# Tuning a minibinder against a putative pre-16S rRNA nuclease

An arginine sits in the middle of an otherwise greasy loop, with valine and alanine on one side and leucine and proline on the other. The loop belongs to our target, a putative pre-16S rRNA nuclease from a Candidatus Saccharibacteria bacterium.

Target sequence: MTQREYILGIDYGAQRVGVAVAHEVARLPRPLQTLKNDGSLMQQLEVLVNQESVARIVVGVPRNMDGSSSEQSSACEAFANELGGRVDVPVQTFDETLSSVEAEAALKRIGKPYSKPDIDAMAASLILERYITEGANA

Starting binder: QSAAELLEEQKRRLREELYPILDERQFERLMRNFDEYAEETGGDSEKLEDLYYEMFDTAYKFYEYRLRQ

The predicted pose of the binder on its target:
Amino acid sequence: MTQREYILGIDYGAQRVGVAVAHEVARLPRPLQTLKNDGSLMQQLEVLVNQESVARIVVGVPRNMDGSSSEQSSACEAFANELGGRVDVPVQTFDETLSSVEAEAALKRIGKPYSKPDIDAMAASLILERYITEGANA
Amino acid sequence: QSAAELLEEQKRRLREELYPILDERQFERLMRNFDEYAEETGGDSEKLEDLYYEMFDTAYKFYEYRLRQ
């Protein structure tokens, strides 16, 4: 039987959704892929949950620097709630700021050509990295 | 080979192979996670071997991405 041992990280955007994974014990996040935000999104995520043996999902929620919400924050929270109704694993949100800027900076340090979808997948990976780092104190 | 000897060999191999390709924080987290899993599973060699190979697979996928020209 396949055990569910992975954490799926999501960077939700209006046009594209970045996806990353990390093993629950190894805790080394990596970019996985970027999906179009269209009518097939939820079905594709349900498939990924099974294919990647996902145990839980973390959705990044951007916050203003003062901690206040925005329209994008509300969209991310609504997406997380909808996804939680579609999958049989826990879905939680994680507050973050400026992940797209940091994702592009990380790709620039690697020194290889990259596209906008690469930025989204890397942002999801950085969301997981922060989630894991902040959770390590528990 | 005893379970304790296998565990120490796995840790030595993780250190030797992954320390050069991970940053220090990631490597220290990885080693701590391996130790904790060994304790949680009572040193179950099959479970530790599975985690051992997963750690190599994950680390090399990211490292290989960084090395492509």

That arginine is the target's Arg27, and the 69-residue binder meets its loop with helices 2 and 3. Each candidate mutates the working design, the best binder so far, and is compared with it. All structures and effects here are computed, and none has been confirmed by experiment.

## Tyr37Glu

What happens when a helix 2 tyrosine becomes an acid? The candidate is expected to be a stronger binder and becomes the working design. Glu37 keeps the tyrosine's contact with target Val25 and adds a salt bridge to Arg27, the likely source of the gain.

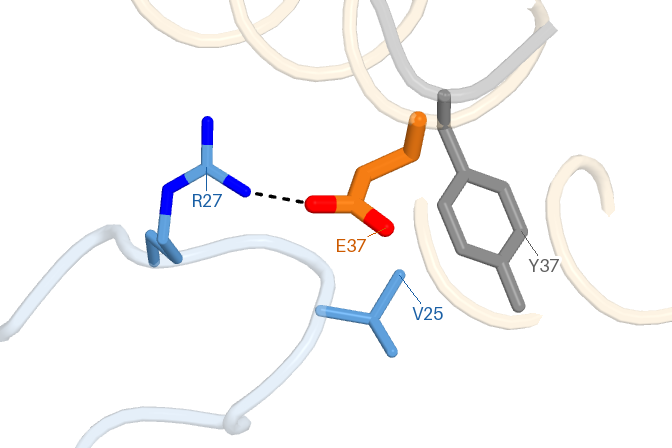
Tyr37Glu beside target Val25 and Arg27, with the old binder overlaid on the new pose: old side chain gray, new one orange, target residues blue. Here and below, any dashes link polar atoms that lie close in one sampled model; the text counts only contacts that most of the models share.

## Glu37Arg + Glu54Asp + Met55Gln

How do a charge reversal and two helix 3 changes fare? They are strongly disfavored by the calculation, which cannot place the binder reliably. Arg37 would face target Arg27 with a like charge, Asp54 has less reach toward target His23, and Gln55 brings polarity to target Ala26. Any could be responsible.

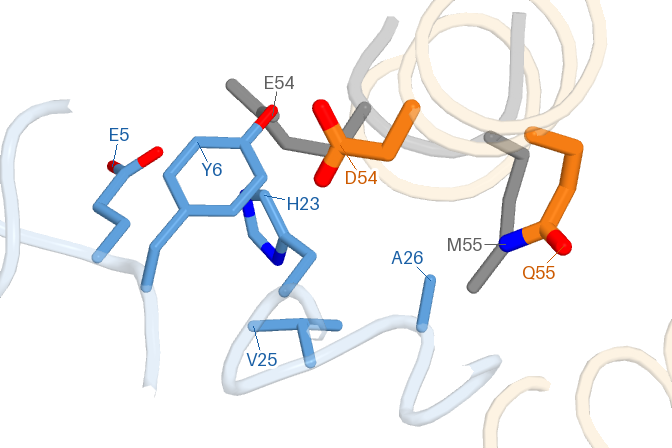
Glu54Asp and Met55Gln near target His23, Val25 and Ala26.

## Asn33Tyr

Is there room for a ring at position 33? This mutation is predicted to weaken binding greatly, leaving the docking uncertain. Asn33 hydrogen-bonds to the backbone of target Ala26 and Arg27, a job that tyrosine's distant hydroxyl probably cannot take over.

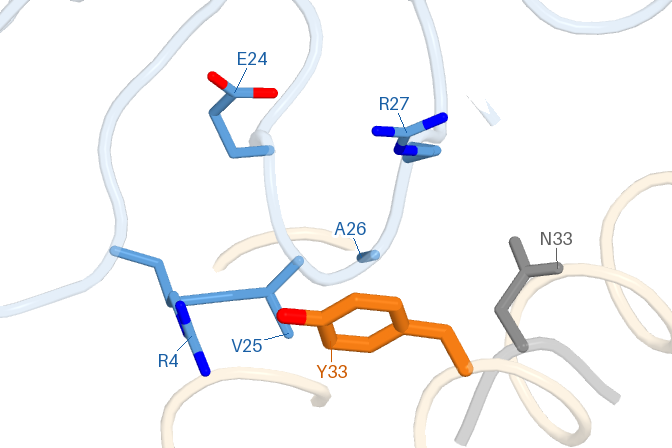
Asn33Tyr near target Val25, Ala26 and Arg27.

## Asn33Ala

What about a small residue there? Alanine underperforms in silico, less severely than tyrosine, and also yields no dependable pose. A methyl group is unlikely to crowd anything, which points to the missing hydrogen bonds.

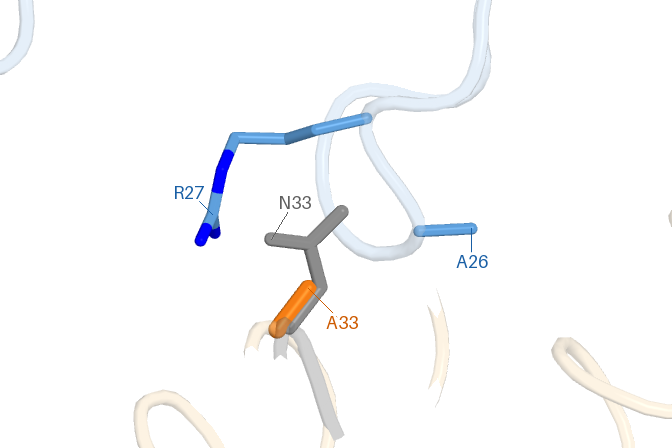
Asn33Ala, overlaid on the earlier pose, with target Ala26 and Arg27.

## Leu30Asp + Glu36Arg + Glu37Arg

Can helix 2 take a new charge pattern? The result is expected to be a far weaker binder, with no settled position. Glu36 and Glu37 both paired with target Arg27, which arginines would repel. Asp30 also replaces a hydrophobic contact with target Leu28.

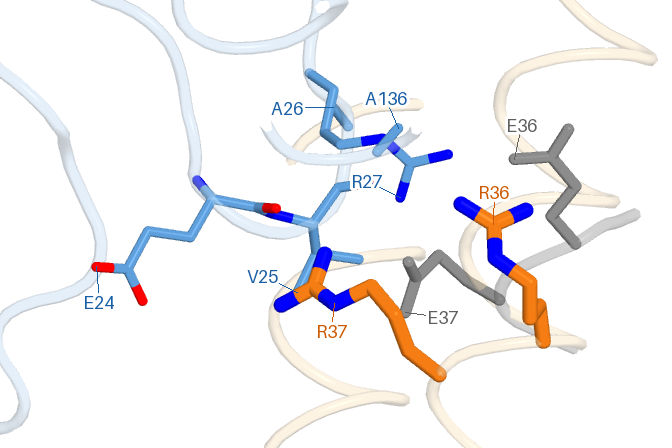
Glu36Arg and Glu37Arg, overlaid on the earlier pose, around target Arg27.

## Arg29Gln + Glu37Ile + Glu54Tyr + Lys61Tyr

What if four charged residues turn neutral? The calculation heavily disfavors the set and finds no trustworthy complex. The mutations remove salt bridges to target Glu129 and Arg27 and replace the hydrogen-bond partners of target His23 and Tyr6, so the blame cannot be divided.

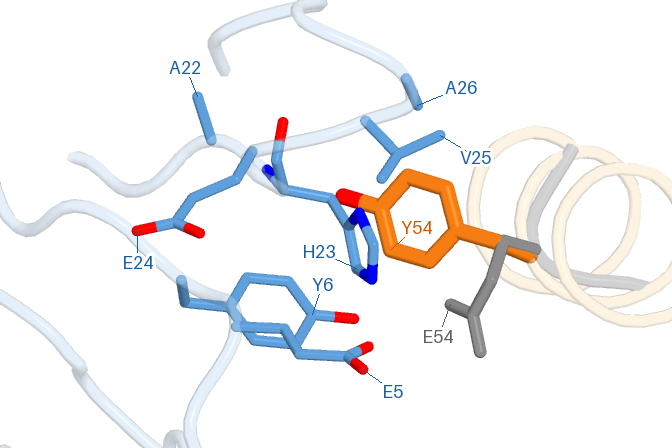
Glu54Tyr, overlaid on the earlier pose, near target Glu5, Tyr6 and His23.

## Lys61Ala

Does a lysine beside a target arginine help or hurt? Trimming it is predicted to weaken binding sharply, and the pose becomes unreliable. Lys61 lay along target Arg30 and hydrogen-bonded to target Tyr6. Those contacts apparently outweigh the repulsion.

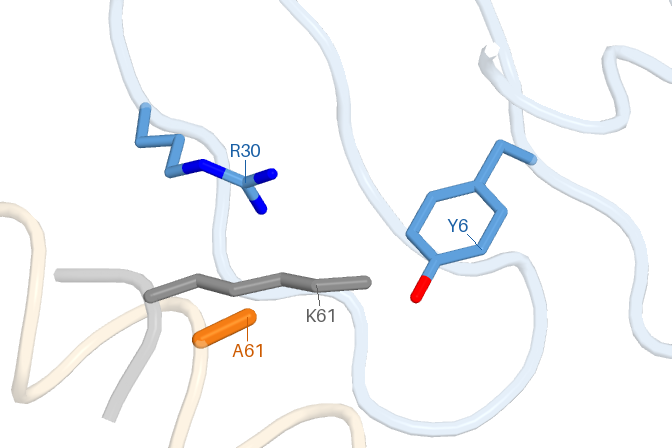
Lys61Ala with target Tyr6 and Arg30.

## Arg29Met

How does methionine compare with arginine at position 29? It outperforms in silico and is carried forward. Met29 gives up a hydrogen bond to the target's Arg27 backbone and a salt bridge to Glu129, but still rests against Leu28 and Glu129. The binder's Arg25 takes over the salt bridge, and a nonpolar neighbor plausibly suits target Leu28 better.

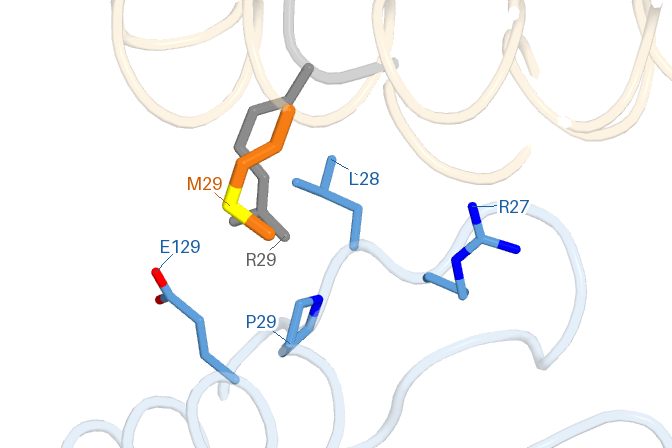
Arg29Met among target Arg27, Leu28, Pro29 and Glu129.

## Gln26Glu + Glu54Ile + Tyr65Trp + Arg66Leu

What comes of an extra acid and three hydrophobic substitutions? Together they are predicted to strengthen binding greatly, and all four join the working design. Tyr65 touched only target Pro31, whereas Trp65 also reaches Leu107, Ile110 and Met122, a nonpolar patch suited to its broad ring.

Ile54 lies against target His23 and Val25, shedding a hydrogen bond but also a repulsion from target Glu5. Leu66 meets target Ile110, which arginine only grazed, and Glu26 stays on target Leu28. No single mutation can claim the gain.

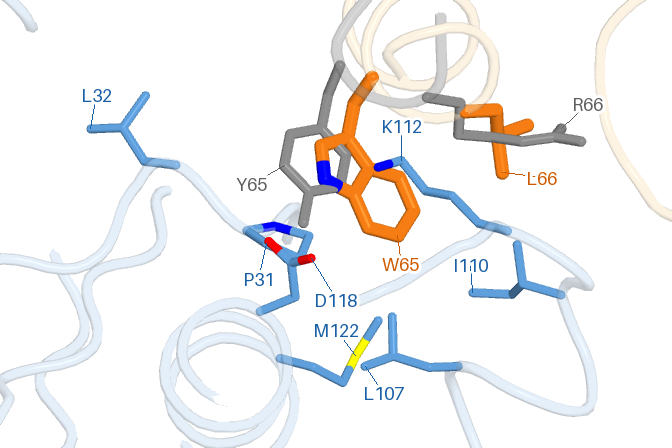
Tyr65Trp and Arg66Leu near target Pro31, Leu107, Ile110 and Met122.

## Asn33Gln + Glu36Trp + Lys47Ile + Ile54Lys

How does this mix of size and charge changes do? It badly underperforms in silico, without a convincing pose. Gln33 may be too long for asparagine's hydrogen bonds, Trp36 cannot form a salt bridge with target Arg27, and Lys54 brings charge beside target Val25. Lys47 had no lasting target contact.

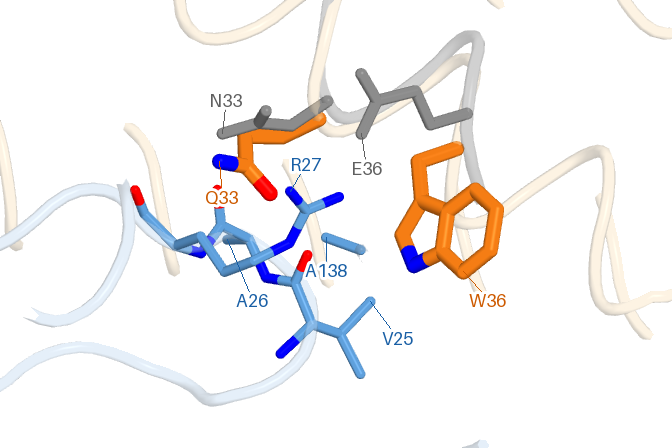
Asn33Gln and Glu36Trp, overlaid on the earlier pose, near target Ala26 and Arg27.

## Tyr53Glu

Does a residue away from the target matter? This candidate is expected to be a much weaker binder. Neither side chain contacts the target steadily, yet the binder shifts toward target Arg30 and Pro31 and loses contacts with Ala26, Arg27 and Leu28. Tyr53 may support the binder's own fold, though the contacts cannot show that.

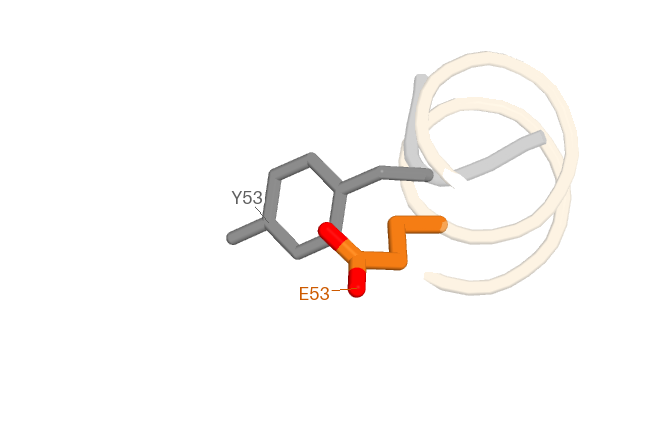
Tyr53Glu, with no target residue close enough to draw.

## Asp50Arg

What does reversing the charge at position 50 do? Predicted binding is essentially unchanged, and the mutation is not kept. Arg50 reaches target Met1, where aspartate had no partner, while the binder's Trp65 loses touch with target Leu107.

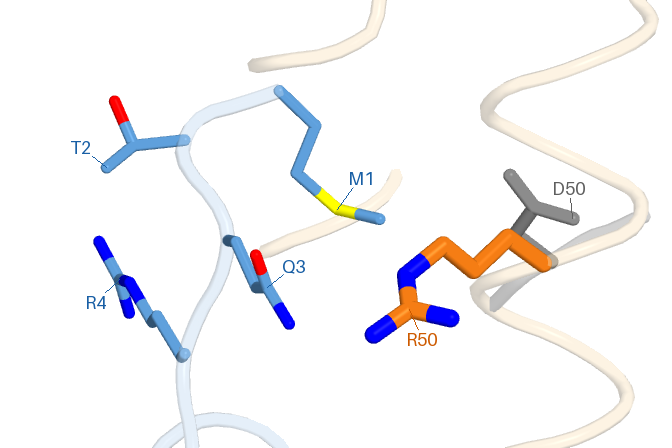
Asp50Arg near target Met1, Thr2, Gln3 and Arg4.

## Leu7Val + Asp50Asn + Thr58Ser

Do three conservative swaps register? The calculation rates them about level with the working design, which stays. Positions 7 and 50 have no steady target contact. Ser58 only brushes target Ala26 and Leu28, where threonine sat more snugly, with little apparent cost.

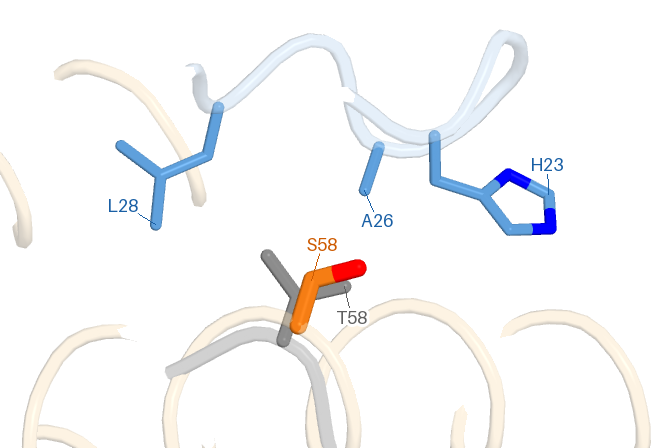
Thr58Ser with target His23, Ala26 and Leu28.

## Arg25Asn + Ile54Gln + Phe62Gln

Can amides stand in at these positions? They are predicted to weaken binding substantially. Asn25 loses the salt bridge to target Glu129. Gln54 gains a hydrogen bond to target His23 but leaves Val25, and Gln62 hardly fills the space phenylalanine held against target Leu28 and Arg30. Lost nonpolar contact probably contributes.

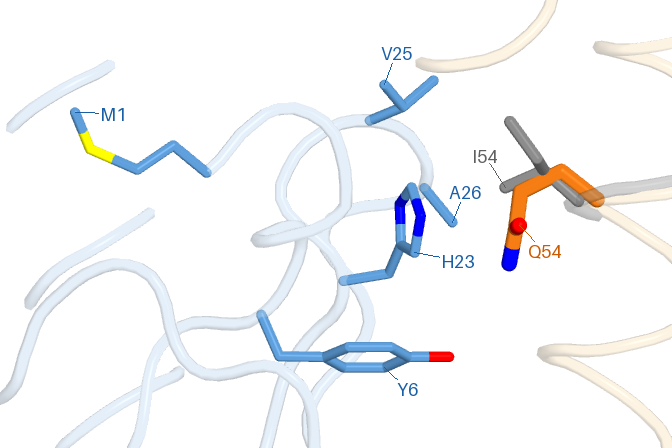
Ile54Gln near target His23 and Val25.

## Asn33Trp + Glu37Gln + Asp50Ala

What follows from adding tryptophan and removing two acids? The combination is strongly disfavored by the calculation. Trp33 still hydrogen-bonds to the target loop's backbone, but Gln37 has no salt bridge to target Arg27, and Ala50 has no partner. The pose moves, separating the binder's Arg25 from target Glu129, and its Glu26 and Met29 from target Leu28.

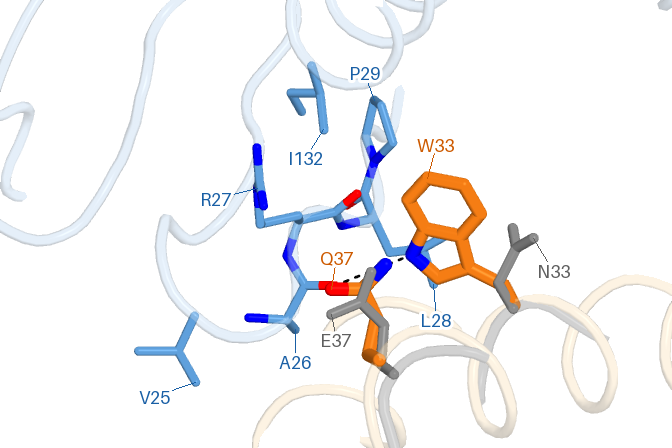
Asn33Trp and Glu37Gln near target Ala26, Arg27 and Leu28, with the old binder overlaid on the new pose.

## Glu37Thr + Ile54Ser + Trp65Tyr

Will smaller side chains serve? The candidate falls far behind in silico and has no well-defined docking. Thr37 forfeits the charge pairing with target Arg27, Ser54 offers little to target Val25, and Tyr65 probably covers less of the patch around target Met122.

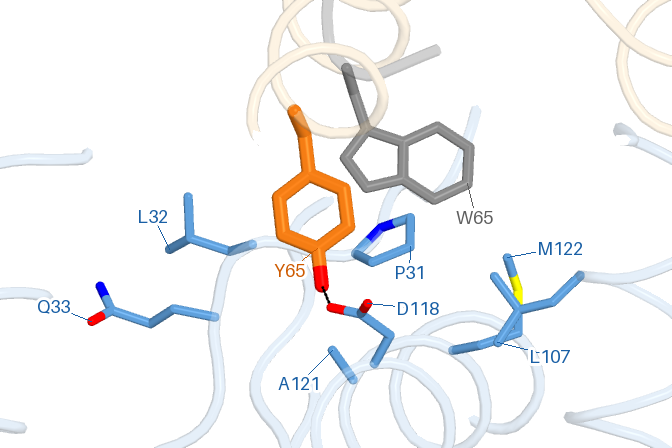
Trp65Tyr near target Pro31, Leu107 and Met122.

## Glu37Arg + Asp57Asn + Lys61Thr + Phe62Ser

How does Arg37 fare alongside three helix 3 mutations? A far weaker binder is expected, and its placement is uncertain. Besides the like charge facing target Arg27, the shorter Thr61 and Ser62 would leave target Arg30 less covered. Asp57 only skimmed target Tyr6.

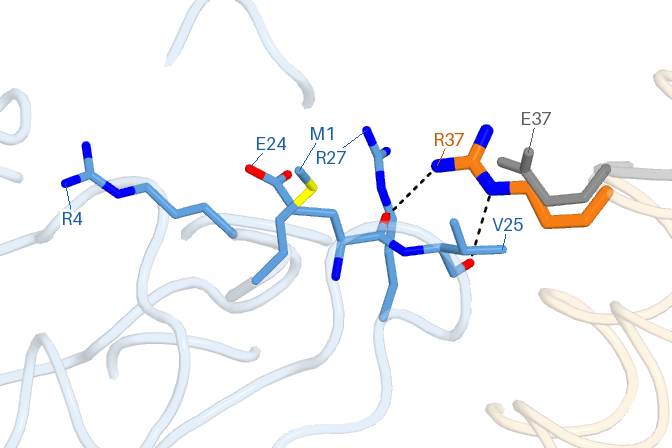
Glu37Arg near target Val25 and Arg27.

## Asp23Pro + Leu48Ile + Asp50Arg

What do three mutations outside the main contacts achieve? They are favored by the calculation and enter the working design. The contacts explain little: Pro23 grazes target Arg109 and Ile110, Arg50 grazes target Gln3, Ile48 has no partner, and the binder's Leu66 leaves Ile110. Asp50Arg alone was neutral. Proline may stiffen the loop before helix 2, but that is conjecture.

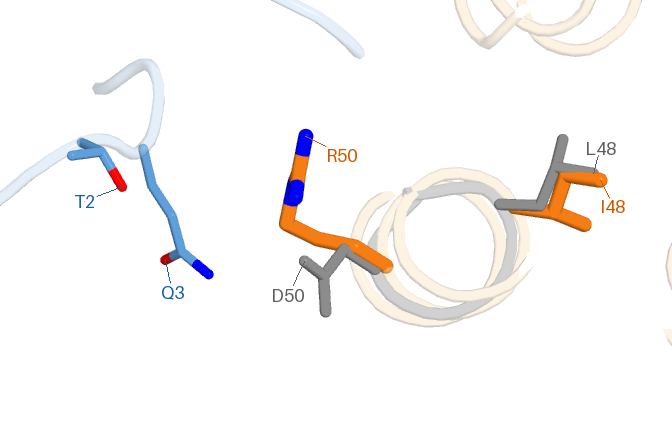
Asp50Arg and Leu48Ile, with target Thr2 and Gln3.

## Asn33Asp

Can an acid of the same shape replace Asn33? The swap is predicted to weaken binding and is not adopted. Asp33 gains a salt bridge to target Arg27 but loses the hydrogen bond to Ala26's backbone. Asparagine can both donate and accept hydrogen bonds, which seems more useful here than another charge.

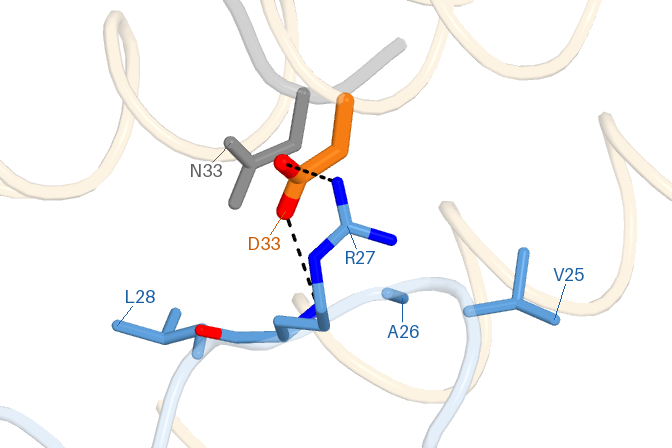
Asn33Asp with target Ala26, Arg27 and Leu28.

## The final design

The best design carries Asp23Pro + Gln26Glu + Arg29Met + Tyr37Glu + Leu48Ile + Asp50Arg + Glu54Ile + Tyr65Trp + Arg66Leu. It is expected to be a much stronger binder than the start, with a confidently modelled interface.

Final sequence: QSAAELLEEQKRRLREELYPILPEREFEMLMRNFDEEAEETGGDSEKIERLYYIMFDTAYKFYEWLLRQ

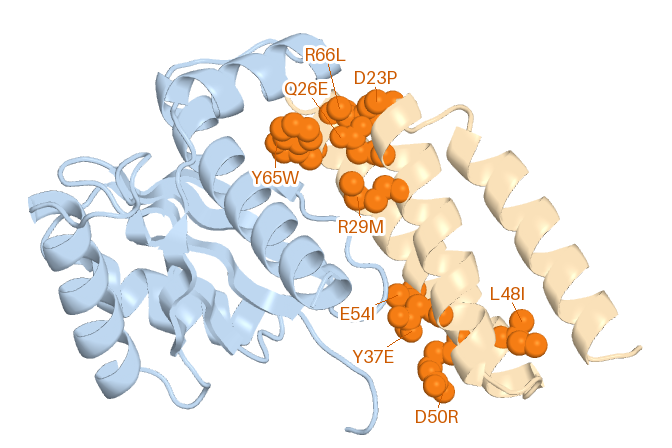
The final complex, with the target pale blue, the binder pale orange and side chains that differ from the start as orange spheres.

## What this target wants

Around target Arg27, the predictions favor acids at binder positions 36 and 37 and an asparagine at 33 to grip the loop's backbone. They favor nonpolar cover for the rest of that loop, with Met29, Leu30 and Phe62 at target Leu28, and Ile54 and Met55 at target Val25 and Ala26.

Farther along, the favored design keeps a long Lys61 beside target Tyr6 and Arg30, and lays Trp65 across target Pro31, Leu107, Ile110 and Met122. Its Arg25 and Glu26 pair with target Glu129 and Arg109, respectively.

The calculations argue against replacing Asn33, trimming Lys61 or turning Tyr53 into an acid. They also disfavor positive charge facing target Arg27 and polar residues at binder positions 54 and 62, although that evidence comes only from combined mutations.